The starting design was a 92-residue minibinder that laid its sheet across helices of a putative 4-hydroxy-4-methyl-2-oxoglutarate aldolase from Aurantimonas endophytica. All structures and binding outcomes here were computed, not measured.

Target sequence: MGFTIHPRRGGIDPVWIERFKVLPVSTISDSMERLHGVGMPLRAMHGGGRMVGTAFTVKTRPGDNLIVHKALDLAAPGEVVVVDAGGEQENAIIGELMAAYAEQRGLAGIVIFGAIRDSAELARGTFPVFATGVTHRGPYKDGPGVINIPIAVAGLPVSPGDLVCGDSDGLLAITPAALEDVHDRAAQKLAAEQQMMLAIRAGTDDRSWIDRALEAAGCDYRDA

Starting binder: MKKKKKNYLLLLQNRPNDGDKETSVTIFPGVDRKEFEEKKEEELEEAEEDGYEVELLVEIDEDDNDTPVFMYLLTKGNKSSLLFFIFGPEKD

Here is the predicted structure of the unmutated complex.
Amino acid sequence: MGFTIHPRRGGIDPVWIERFKVLPVSTISDSMERLHGVGMPLRAMHGGGRMVGTAFTVKTRPGDNLIVHKALDLAAPGEVVVVDAGGEQENAIIGELMAAYAEQRGLAGIVIFGAIRDSAELARGTFPVFATGVTHRGPYKDGPGVINIPIAVAGLPVSPGDLVCGDSDGLLAITPAALEDVHDRAAQKLAAEQQMMLAIRAGTDDRSWIDRALEAAGCDYRDA
Amino acid sequence: MKKKKKNYLLLLQNRPNDGDKETSVTIFPGVDRKEFEEKKEEELEEAEEDGYEVELLVEIDEDDNDTPVFMYLLTKGNKSSLLFFIFGPEKD
Repeated sequence: MGFTIHPRRGGIDPVWIERFKVLPVSTISDSMERLHGVGMPLRAMHGGGRMVGTAFTVKTRPGDNLIVHKALDLAAPGEVVVVDAGGEQENAIIGELMAAYAEQRGLAGIVIFGAIRDSAELARGTFPVFATGVTHRGPYKDGPGVINIPIAVAGLPVSPGDLVCGDSDGLLAITPAALEDVHDRAAQKLAAEQQMMLAIRAGTDDRSWIDRALEAAGCDYRDA
Repeated sequence: MKKKKKNYLLLLQNRPNDGDKETSVTIFPGVDRKEFEEKKEEELEEAEEDGYEVELLVEIDEDDNDTPVFMYLLTKGNKSSLLFFIFGPEKD
């Protein structure tokens, strides 16, 4: 029935943006027990790089972008505009001009559960754009659309104010209440992986756990 | 009592937009724990003098661990990097 705009959720302490920028999505995902991310079908459409920012959410009729234009005006610098356009692949929700406007406004990126256009131009830049497809067809501007409600994009639930992290391995959303726990576990895992990598490269890694696990599982060694 | 000599590894890790992480590694062979701590402090002071904010994110330094790891977040403007100080492995 038309258009509804809910108020922005407040941001998180900006320090969390910097803390998550240094963590790969795959490491964060492991620390969330792999339950809260999506790799496919959302893919980076820009020339690489990671996206970290708080969600400004949009739900729009598939193939329609009028409310998305308004969302790019309303989102604050450092936010990510996250659009549920129903995953529809026939009409592009954004292209190069809307991405350029978002970048000029200091937004941290755009996520489209749906199609985009101008993919070659976006791929040459560094402004983060994630989408599920590409088409040449332009959008409708009829609505309906809603700003700042809980949405889902490719099965990933995203609420206004969640921290959104993206890189070439995929996309995550983390509630503000979970930021410290997720960050601490992911950082610990990353540091331990460096420790293990050094042992592997030096040839001193302790592999005895393999034999212990096999013994515990009842492995029957046949030699002799 | 004989001092334990190990490699001191300094790793700077960036995660740039072009897909692959960039890691540089500097190795100082034959240091003891005191020398390691002194070199670590010097590097942190240099980073701060260069305008970086420095935050310890993780310290792995348990009684039975022969390879302590310190992982710091470095920030300057909109750039973020990880700086690792690693004491080990043992020299041959």

The binder's Val58, Ile60, Val69, Met71, Phe84 and Ile86 covered the target helix from Ala187 to Leu198, and its Leu73 and Leu82 met target Val22 on another helix. Among the polar contacts, binder Glu55 formed a salt bridge with target Arg19, and binder Ser80 hydrogen-bonded to target Glu18. Each design was compared with its parent, the best design up to that point.

## Design 1: position 82

Leu82Asp made predicted binding weaker. On strand 5, the leucine had rested against target Val22, and with aspartate the binder could not be placed reliably. Burying a charge beside valine was the likely cost. The parent stayed.

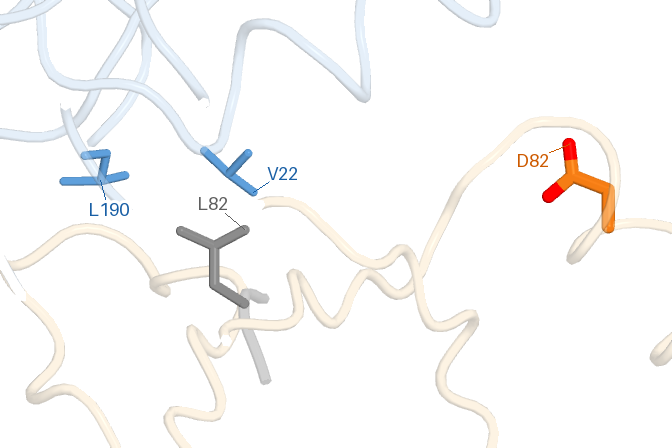
Leu82Asp laid onto the parent's pose, with the old side chain gray, the new one orange, and target Val22 and Leu190 blue. Each close-up shows one of several predicted models, with close polar atoms joined by dashes; the text counts only contacts that most of the models share.

## Design 2: positions 13, 15 and 90

With Gln13Arg, Arg15Asp and Glu90Gln on the binder, predicted affinity roughly matched the parent's. None of the original residues had touched the target consistently. The new Arg13, on strand 1, sat near the like charge of target Arg50 with no evident net penalty, and both loop replacements stayed free. None was kept.

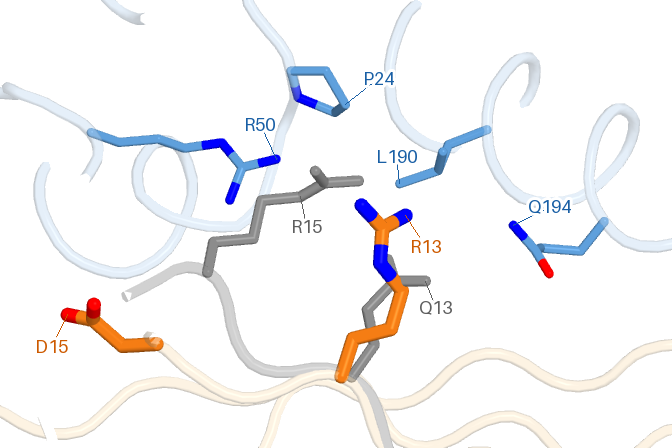
Arg15Asp and Gln13Arg with target Pro24, Arg50, Leu190 and Gln194, the parent laid onto the new pose.

## Design 3: positions 17, 55 and 84

The Asn17Tyr, Glu55Tyr and Phe84Ser variant was predicted to be a far weaker binder than the parent. Loop residue Asn17 had hydrogen-bonded to the backbone of target Arg50, Glu55 had paired with target Arg19, and Phe84 had leaned on target Gln194. No convincing complex formed, perhaps because a charge pair and a packing ring went together. The set was discarded.

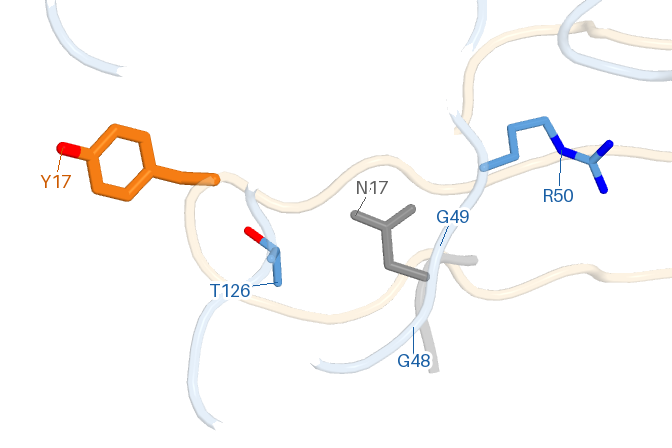
Asn17Tyr laid onto the parent's pose, with target Gly48, Gly49, Arg50 and Thr126.

## Design 4: position 69

Val69Met brought essentially no change in modelled engagement of the target. From strand 4, valine had touched target Gln195, and the longer methionine also reached Ala191 and Gln194. Other contacts came and went, which may have offset the extra reach. Valine was retained.

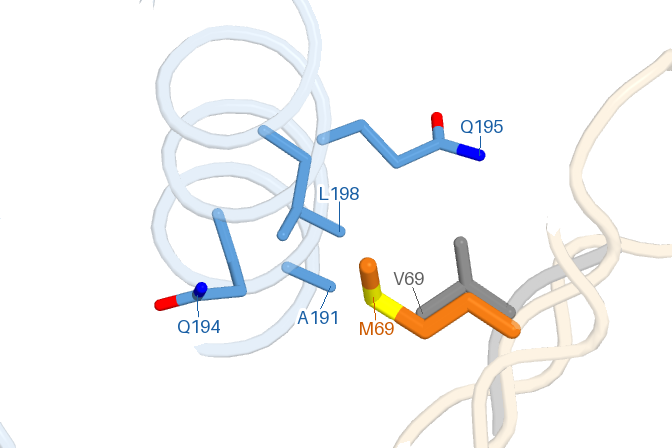
Val69Met with target Ala191, Gln194, Gln195 and Leu198.

## Design 5: position 7

Put simply, Asn7Tyr was predicted to make the binder stick more tightly. Neither side chain at this strand 1 position held a steady target contact, so direct contacts did not explain the gain. Binder Ile60, Val69 and Ile86 newly met target Gln188, Ala191 and Gln194, respectively, suggesting a better-seated sheet. This design became the parent.

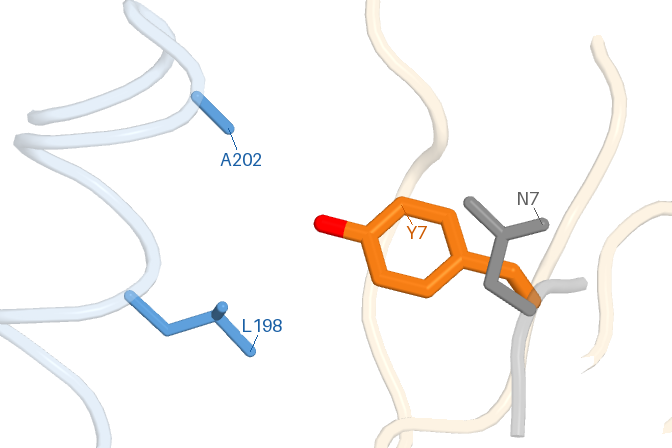
Asn7Tyr with target Leu198 and Ala202.

## Design 6: positions 10, 15 and 82

As a result of Leu10Glu, Arg15Gly and Leu82Ala, predicted affinity was gained. Position 10, on strand 1, stayed out of contact, Gly15 grazed target Lys21 where arginine had found no partner, and Ala82 still met target Val22. Binder Leu11, Pro16 and Phe84 picked up target Gln194, Lys21 and Ala191, respectively. A more flexible loop or a smaller side chain may have let the binder settle, but no replacement could be credited alone. All three were carried forward.

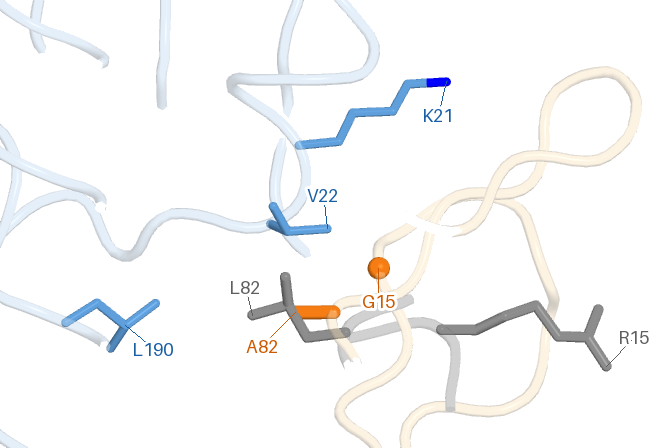
Leu82Ala and Arg15Gly with target Lys21, Val22 and Leu190.

## Design 7: position 82

Ala82Ser made predicted binding little different. Serine lay against target Val22 as alanine had. The site appeared to tolerate a small, neutral hydroxyl, which costs less to bury than aspartate's charge. Alanine stayed.

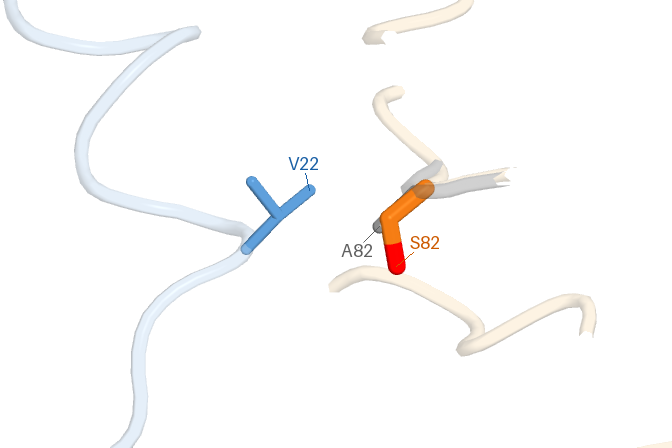
Ala82Ser with target Val22.

## Design 8: position 88

With Gly88Met on the binder, computed affinity was about level with the parent's. Glycine, on strand 5, had only brushed target Leu198, whereas methionine lay against Leu198 and Ala199. However, binder Tyr8 took over from Leu9 on target Leu198, and binder Leu11 left target Gln194, so packing seemed merely redistributed. The replacement was not kept.

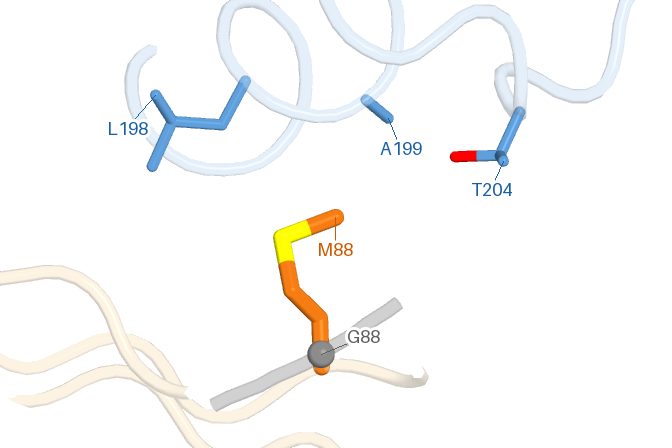
Gly88Met with target Leu198, Ala199 and Thr204.

## Design 9: position 21

The Lys21His variant of the binder was much like the parent in predicted binding. This loop lysine had skimmed target Gly47, Gly48 and Gly49, and histidine made no lasting contact. So light a touch had probably contributed little. The parent was unchanged.

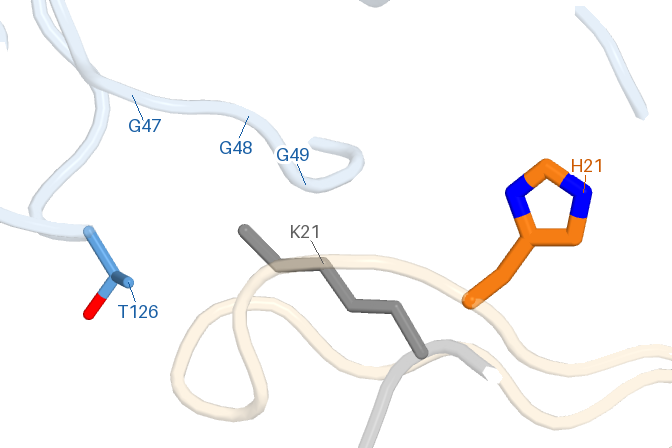
Binder Lys21His with target Gly47, Gly48, Gly49 and Thr126.

## Design 10: positions 8, 58 and 71

The outcome of Tyr8Leu, Val58Ala and Met71Leu for modelled engagement was a loss. On strand 3, Ala58 kept target Ala187 and Gln188 but no longer reached Ala191. Leu71 still touched target Ala187, and position 8 stayed out of contact. Binder Leu9, Leu11 and Pro16 lost contacts, though Glu59 gained a backbone hydrogen bond to target Gln188. Thinner packing at position 58 was a plausible cause, but was not tested alone. The set was dropped.

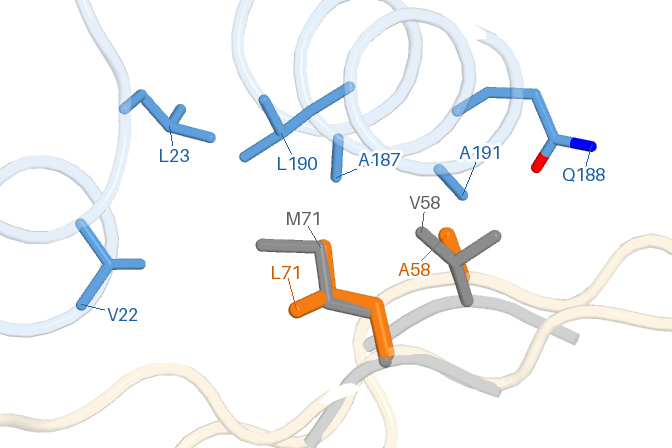
Val58Ala and Met71Leu with target Val22, Leu23, Ala187, Gln188, Leu190 and Ala191.

## Design 11: position 88

Gly88Ser was predicted to leave the binder sticking much as before. Serine gave up glycine's faint touch on target Leu198, and binder Leu11 lost target Gln194. Together with the methionine result, this suggested that little depended on position 88. Glycine remained.

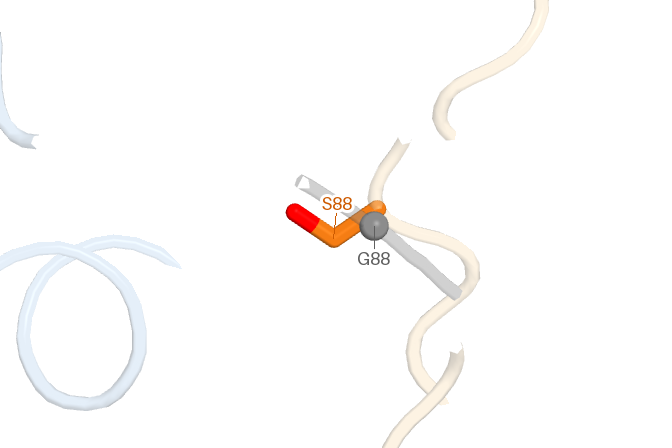
Gly88Ser, with no target residue near enough to draw.

## Design 12: positions 58, 69 and 82

As a result of Val58Phe, Val69Met and Ala82Tyr, a great deal of predicted affinity was lost. Both valines had sat against target Ala191 and its neighbors, and Ala82 against target Val22, but the variant found no dependable placement. Met69 had been tolerated in an earlier parent, so crowding by one or both rings seemed the likelier cause. The parent stood.

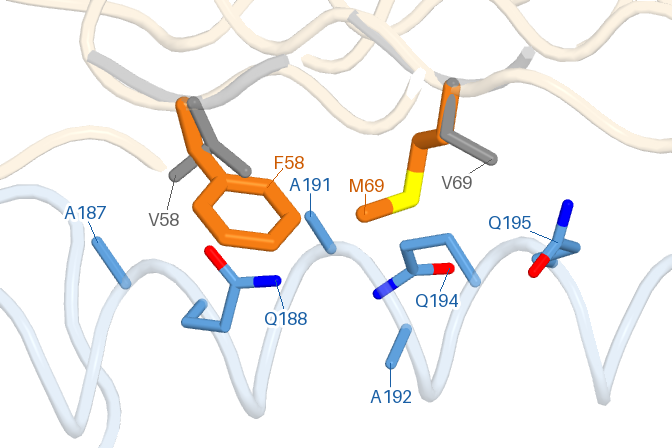
Val58Phe and Val69Met laid onto the parent's pose, with target Ala187, Gln188, Ala191, Ala192, Gln194 and Gln195.

## Design 13: positions 55, 60 and 71

Glu55Gly, Ile60Leu and Met71Ser made predicted binding far weaker. Glu55 had bridged to target Arg19, Ile60 had covered target Gln188, Ala191 and Ala192, and Met71 had met target Ala187. How the variant bound was uncertain. The lost charge, altered packing and glycine's poor fit to a strand could each have contributed. Nothing was carried forward.

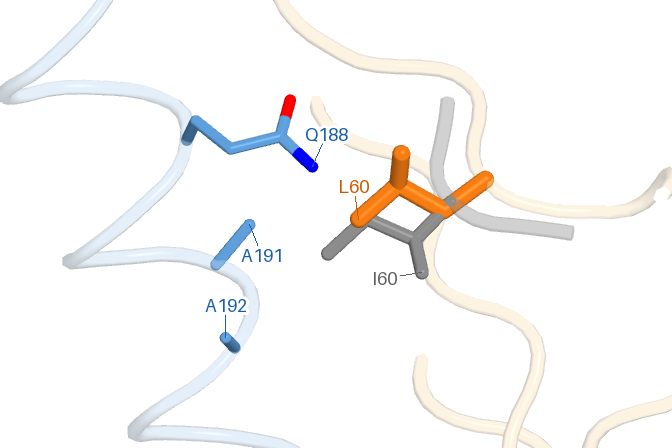
Ile60Leu laid onto the parent's pose, with target Gln188, Ala191 and Ala192.

## Design 14: positions 9, 55 and 84

With Leu9Lys, Glu55Arg and Phe84Met on the binder, computed affinity fell far below the parent's. Lys9 lost leucine's contact with target Leu198, Arg55 put a like charge beside target Arg19 in place of the salt bridge, and Met84 kept target Ala191 and Gln194 but lost Leu190. The binder also shifted. Repulsion and reduced hydrophobic contact were both plausible causes, and the set was discarded.

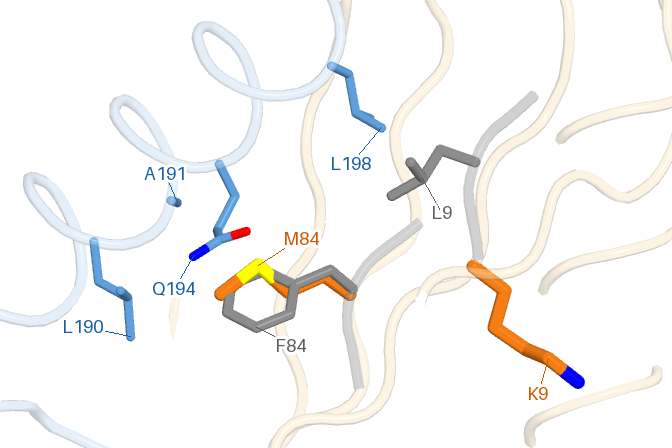
Phe84Met and Leu9Lys with target Leu190, Ala191, Gln194 and Leu198.

## Design 15: position 86

The Ile86Val variant was predicted to be a stronger binder than the parent. On strand 5, valine kept isoleucine's contacts with target Gln194, Gln195 and Leu198. Binder Tyr7 and Ile27 now reached target Leu198, and binder Gln13 hydrogen-bonded to the backbone of target Val22, although binder Leu11 left target Gln194. Removing one carbon may have let the neighboring strands close in. The replacement was kept.

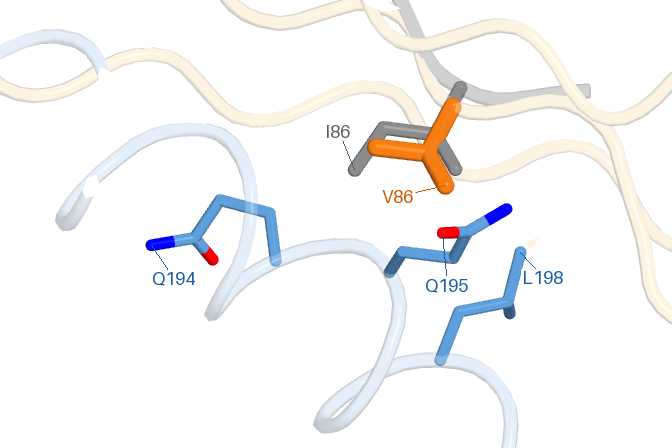
Ile86Val with target Gln194, Gln195 and Leu198.

## The final design

Design 15 was the best overall, carrying Asn7Tyr, Leu10Glu, Arg15Gly, Leu82Ala and Ile86Val. Its predicted binding was far better than the starting design's, and its interface was modelled with confidence.

Final binder: MKKKKKYYLELLQNGPNDGDKETSVTIFPGVDRKEFEEKKEEELEEAEEDGYEVELLVEIDEDDNDTPVFMYLLTKGNKSSALFFVFGPEKD

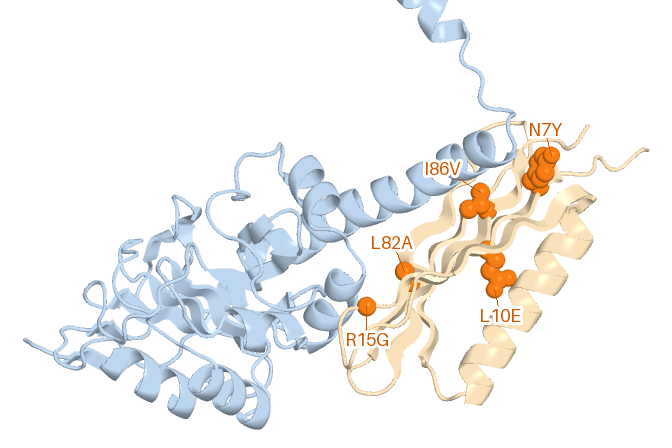
The final complex, with the target pale blue, the binder pale orange and side chains that differ from the start as orange spheres.

## What the predictions favored

The predictions favored a sheet of mostly medium-sized hydrophobic side chains along the target's alanine-rich helix: binder Val58, Ile60, Val69 and Met71, with the ring of Phe84 reaching target Leu190. Around target Leu198, they preferred valine to isoleucine at binder position 86, supported by Tyr7, Leu9 and Ile27. Opposite target Val22, beside binder Leu73, position 82 suited an uncharged residue, with alanine and serine about equal. An acidic residue at binder position 55, facing target Arg19, appeared worth keeping: every design that removed it fared far worse, though each carried other replacements too.

The predictions disfavored aspartate at position 82, along with combinations that put rings at 58 and 82, trimmed the central packing residues, or set positive charges at 9 and 55. Extra contacts from methionine at 69 or 88 brought no predicted gain, suggesting that a close fit mattered more to this target than added bulk.